Interviewer: The target is ribonuclease T1, an RNA-cleaving enzyme, and the binder is a 74-residue minibinder.

Target sequence: MRISPLISRIGGSAALIAALFVGGATAPAHADVGSICHTDLPSQAHDTLDLIEAGGPFPYPQDGSTFHNREGLLPPQDTGYYKEYTVETPGSPDRGARRIVTGDSHQEDYYTADHYASFDLVDYGC

Starting binder: SPPLPKTFEEMRALVREQSRLVKENPENVEAYMEYMNEKLHASFALEKDPAKRHEIDKIYDKFFNAAEAVKKAQ

Folding the sequences together gives this model.
Amino acid sequence: MRISPLISRIGGSAALIAALFVGGATAPAHADVGSICHTDLPSQAHDTLDLIEAGGPFPYPQDGSTFHNREGLLPPQDTGYYKEYTVETPGSPDRGARRIVTGDSHQEDYYTADHYASFDLVDYGC
Amino acid sequence: SPPLPKTFEEMRALVREQSRLVKENPENVEAYMEYMNEKLHASFALEKDPAKRHEIDKIYDKFFNAAEAVKKAQ
């Protein structure tokens, strides 16, 4: 009894599956975040990033606090994934409006100059 | 738990109360700081005007400076 397997049917579907998953890698929250080249950051933001890498000490008691992402502008993550840090504003009598928010991933840093009303993801590949 | 403060005067009143409580309960300073950080960002979420966000931040900074003094005294 000869039964030929229908070999051609198996190979035709793999390309369509790969195309369907290309766009689904990340959450839609990327639409709310801008981009800033790391060389366009003010020098005070680089100072803050250096302190974060060193583990402090930090100049303000709020530095290293959990950022809760209450307004949902950053990708959704568990509590404790985001931390916030002050960026100095030259000549300001107070902490100003500039912050770095770090995520738990490598080189995941967001910059705000407007008290968390908008964010730019820091681009280290520029 | 008290309602979220909606005016600058209510925020100042919350900050005064929590600054007193943290001084009276220095062993719990981290819990007071976490609570007030949540209140700060909840206050930001109700306010879109950048100048008013700046004022909110300045009001709450008085608590965090008091809490830091409590931590350093321990």

Where do they meet?

Designer: The site is mostly target loops, around Pro61, Arg70, Arg95 and Tyr116, with Glu84 and Arg99 contributed by strands. The binder faces it with its second and third helices. Every structure and binding outcome here is computed, and none is measured.

Interviewer: Each step alters the best design so far, the parent sequence. My first claim is that E68D makes a better binder than the start. Agree or disagree?

Designer: Agree, it is predicted to bind better. In binder helix 3, both glutamate and the shorter aspartate rest against target Pro61, so the contacts don't explain the gain. E68D joins the parent sequence.

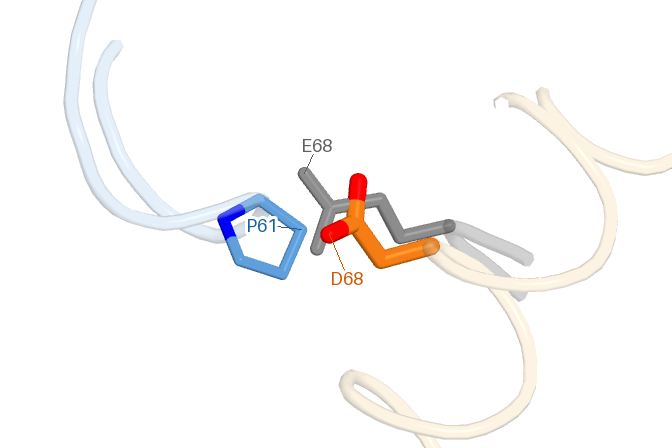
E68D beside target Pro61, with the old side chain gray, the new one orange and target residues blue. Throughout, dashed lines are the polar contacts of just the one model drawn; only those that persist from model to model count as bonds in the text.

Interviewer: Could you check whether H54A gives the target a stronger partner?

Designer: No, an equivalent one, by prediction. Binder His54, in helix 3, hydrogen-bonds to target Asp94 and lies against Gly96 and His115. Alanine only grazes His115, which suggests those contacts are dispensable. The parent sequence stays.

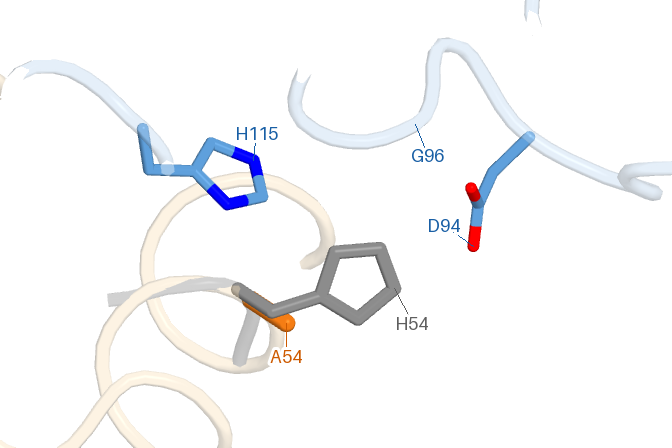
H54A with target Asp94, Gly96 and His115.

Interviewer: True or false: H41L makes a weaker binder.

Designer: True, predicted binding is far weaker. From helix 2, binder His41 nestles against target Phe67, Glu84 and Tyr116 and hydrogen-bonds to Glu84. Leucine touches both aromatic rings and target His68, but loses Glu84. Hydrophobic contact apparently cannot stand in for that polar bond, so histidine stays.

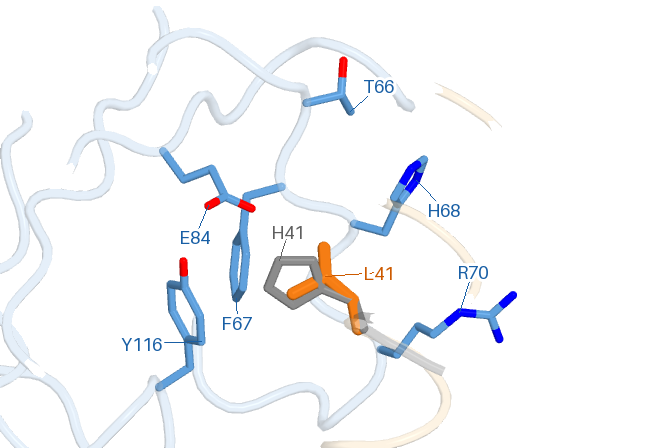
H41L among target Phe67, His68, Glu84 and Tyr116.

Interviewer: Is binding lost with D57E?

Designer: Yes, modelled binding declines sharply. Binder Asp57, in helix 3, forms salt bridges with target Arg95 and Arg99, and both touches and hydrogen-bonds to His115. Glutamate keeps all of these, so the contacts don't account for the loss. Perhaps its extra methylene fits only with strain. Aspartate stays.

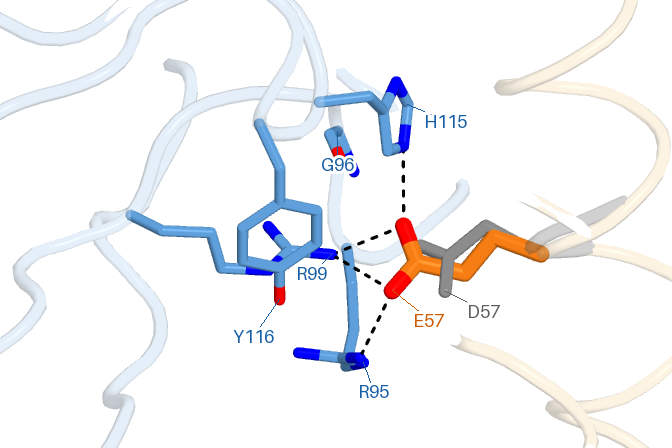
D57E with target Arg95, Arg99 and His115.

Interviewer: Claim: F64L binds better than the parent sequence. Agree or disagree?

Designer: Disagree; it is predicted to bind far worse, and is dropped. Binder Phe64, in helix 3, leans on target Gln62. Leucine touches both Gln62 and Pro61, while binder Arg53 stops packing against target His115. The broad, flat ring may support a fit that a branched side chain cannot.

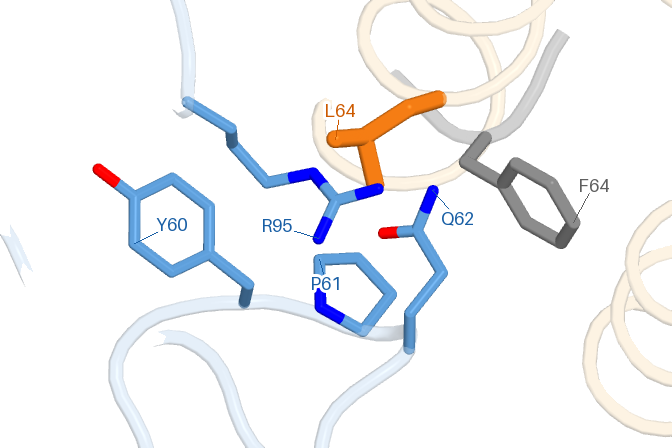
F64L near target Pro61 and Gln62.

Interviewer: Does K48R give the target a stronger partner?

Designer: No, the prediction is an equivalent one, so the parent sequence stands. Lys48, in a binder loop, forms a salt bridge with target Glu71. Arginine keeps the charge but finds no lasting contact, and binder His41 loses its packing against target Glu84. The loop's bridge seems to add little.

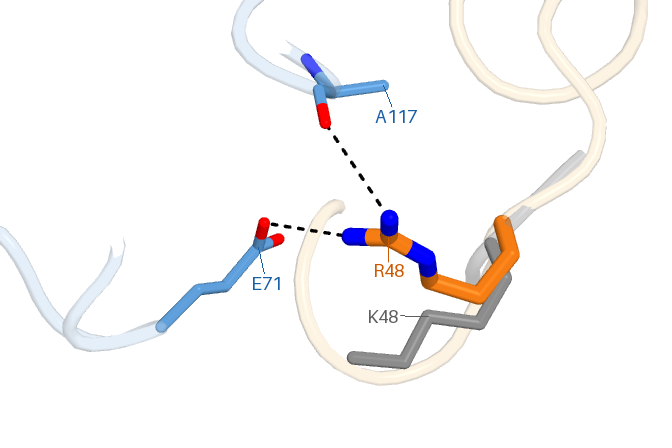
K48R with target Glu71 and Ala117.

Interviewer: True or false: D57S weakens binding.

Designer: True, it is computed to be much weaker, and is discarded. Binder Asp57 pairs with target Arg95 and Arg99, whereas the serine variant cannot be placed reliably on the target, leaving no new contacts to describe. A short, neutral side chain is presumably a poor partner for two positive charges.

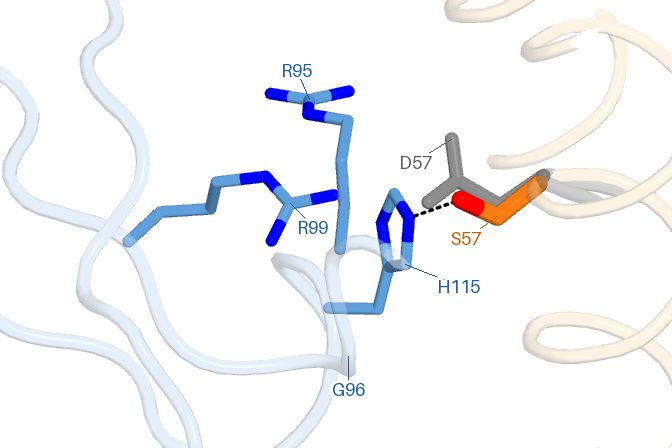
D57S with target Arg95, Arg99 and His115.

Interviewer: Is binding lost with A42E?

Designer: No, it is predicted to be preserved. Binder Ala42, in helix 2, touches target Arg70. Glutamate keeps that contact and adds a salt bridge, while binder His41 no longer packs against target Glu84. The new ion pair may only repay the cost of shedding water. The parent sequence keeps alanine.

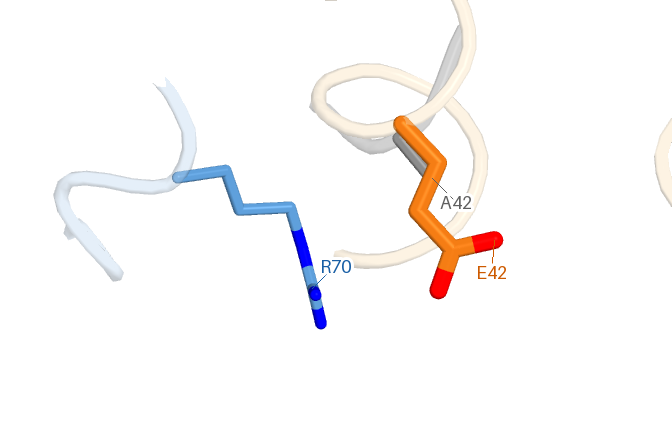
A42E beside target Arg70.

Interviewer: Claim: N37R improves on the parent sequence. Agree or disagree?

Designer: Disagree; expected binding is far worse, so asparagine remains. Binder Asn37, in helix 2, hydrogen-bonds to the backbone of target Thr66. Arginine instead touches and hydrogen-bonds to target Ser65. Packing is also lost between binder Met33 and target Pro61, and between binder His41 and target Glu84, so the long side chain may unsettle this helix's fit.

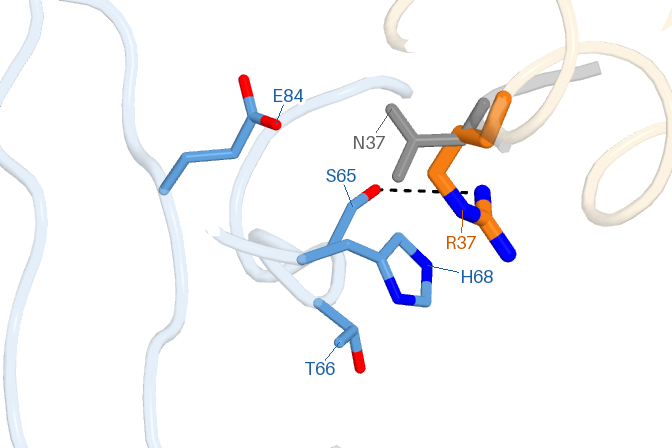
N37R with target Ser65, Thr66, His68 and Glu84.

Interviewer: Could you check whether D68F makes a stronger partner?

Designer: No, a weaker one in the prediction, so binder Asp68 stays. Phenylalanine still meets target Pro61, and binder Ala45 gains contact with target Arg70 and Glu71. Since aspartate outdoes both glutamate and phenylalanine, this position may prefer a short side chain, though the contacts don't show why.

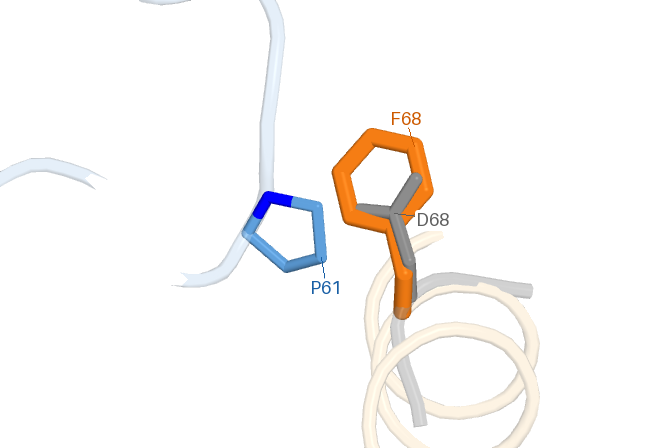
D68F beside target Pro61.

Interviewer: True or false: P50M makes a weaker binder.

Designer: False; its predicted binding barely shifts. Binder Pro50, in helix 3, just brushes target His115, while methionine settles against target Asp114. A hydrogen bond to target His115 also passes from binder Asp57 to binder His54. These changes seem to bring no net benefit, and proline stays.

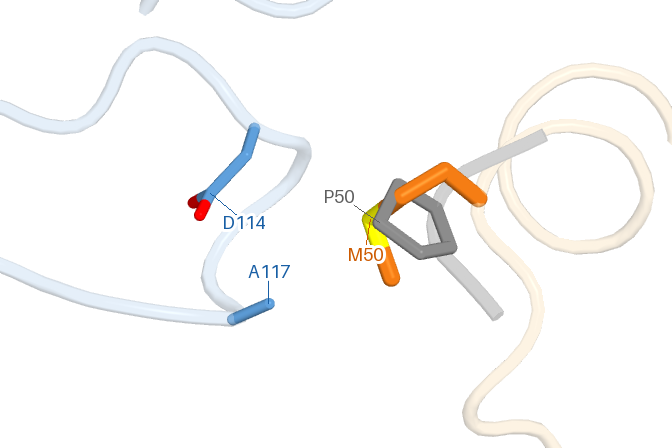
P50M near target Asp114 and Ala117.

Interviewer: Is binding lost with L14F?

Designer: No, a gain is predicted. Position 14 is in binder helix 1, and neither leucine nor phenylalanine keeps a consistent contact with the target. The larger ring might firm up the binder's own fold, but that is conjecture. The parent sequence now carries L14F+E68D.

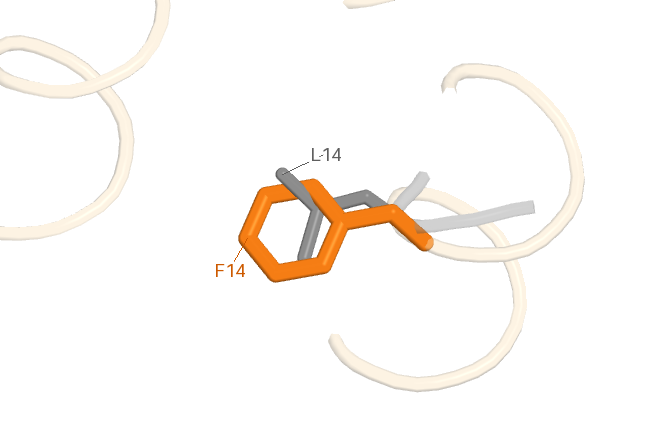
L14F, with no target residue close enough to be drawn.

Interviewer: On this parent sequence, does H54A give the target a stronger partner?

Designer: No, again an equivalent one as modelled. The replacement gives up the hydrogen bond to target Asp94 and the packing against Gly96 and His115, leaving a glancing touch on His115. Binder His54 stays, although it looks optional in both backgrounds.

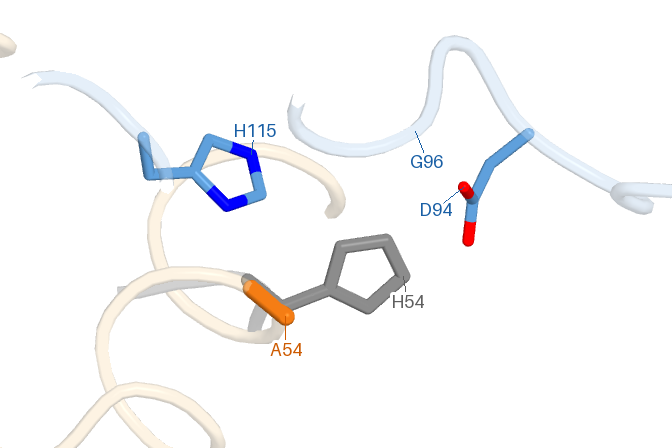
H54A near target Asp94, Gly96 and His115.

Interviewer: True or false: N65W weakens binding.

Designer: False; computed binding hardly moves. Binder Asn65, in helix 3, scarcely reaches target Pro61. Tryptophan lies against target Tyr60 and Pro61, and binder Ala45 gains contact with target Glu71. Covering more surface here doesn't seem to pay, and the replacement is not kept.

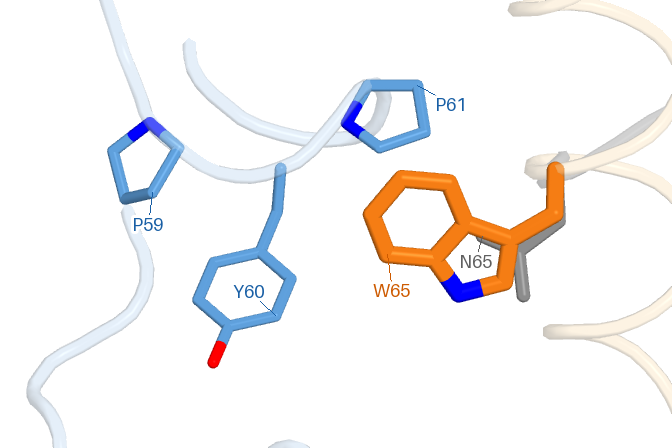
N65W with target Pro59, Tyr60 and Pro61.

Interviewer: Is binding lost with F44I?

Designer: No, predicted binding improves, and F44I is carried forward. In binder helix 2, both phenylalanine and isoleucine sit against target Tyr116, but with isoleucine, neighbouring binder Ala45 also meets target Glu71. The smaller hydrophobic side chain may let the helix seat better. That Ala45 contact also appears with D68F and N65W, so it is unlikely to be the whole explanation.

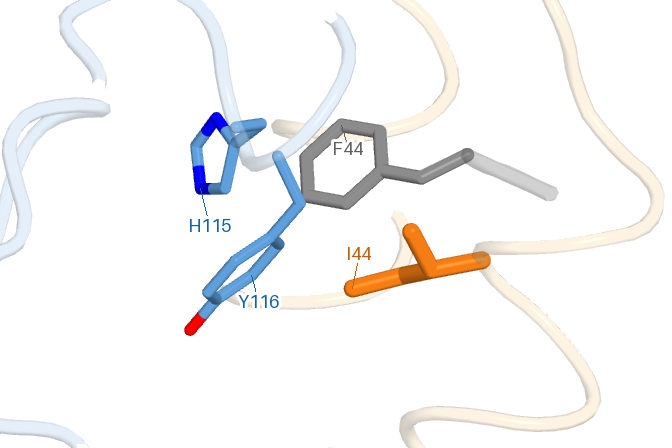
F44I beside target His115 and Tyr116.

Interviewer: Claim: D57Q binds better than the parent sequence. Agree or disagree?

Designer: Disagree; it is predicted to bind worse. Glutamine still touches target His115, but trades the salt bridges with Arg95 and Arg99 for a hydrogen bond to Arg95. Binder Asn37 and His41 gain contacts with target His68, apparently too little to offset the missing charge. Binder Asp57 stays.

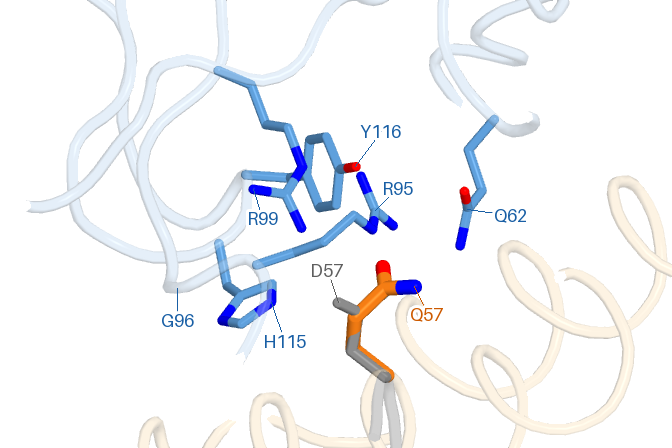
D57Q with target Arg95, Arg99 and His115.

Interviewer: Which design is best overall?

Designer: L14F+F44I+E68D, which is predicted to bind far better than the start, with a confidently modelled interface.

Final binder: SPPLPKTFEEMRAFVREQSRLVKENPENVEAYMEYMNEKLHASIALEKDPAKRHEIDKIYDKFFNAADAVKKAQ

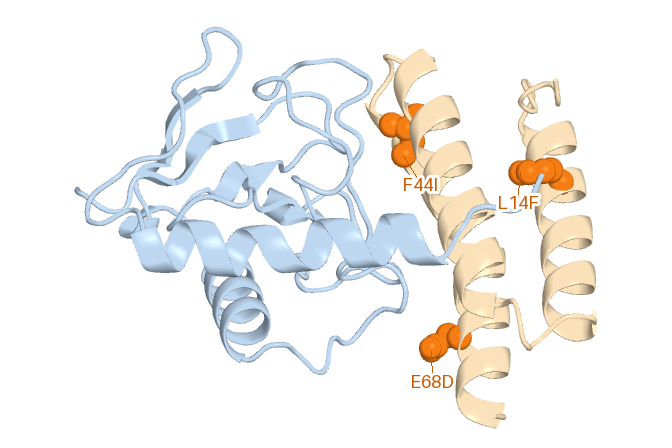
The whole final complex, with the target pale blue, the binder pale orange and the side chains from L14F+F44I+E68D as orange spheres.

Interviewer: What does this target want from a binder?

Designer: In binder helix 3, the predictions favor aspartate at 57, facing target Arg95 and Arg99. Both charge and length seem to matter, since glutamate, serine and glutamine all fall short. They also favor phenylalanine over leucine at 64, against target Gln62, and a short aspartate at 68, beside target Pro61.

In helix 2, they favor polar side chains with particular partners: Asn37 for the backbone of target Thr66, and His41 for target Glu84. At 44, they prefer a compact hydrophobic isoleucine against target Tyr116. Away from the interface, they favor phenylalanine at 14. Binder Glu38, Arg53 and Asp61 form modelled salt bridges with target Arg70, Glu71 and Arg95, respectively, but no step tests them.

The predictions argue against leucine at 41 or 64, arginine at 37, phenylalanine at 68, and lengthening or neutralizing Asp57. They are indifferent to the replacements tried at 42, 48, 50, 54 and 65, even those that add contacts. Overall, they favor keeping the key polar pairings and tuning side-chain size around them.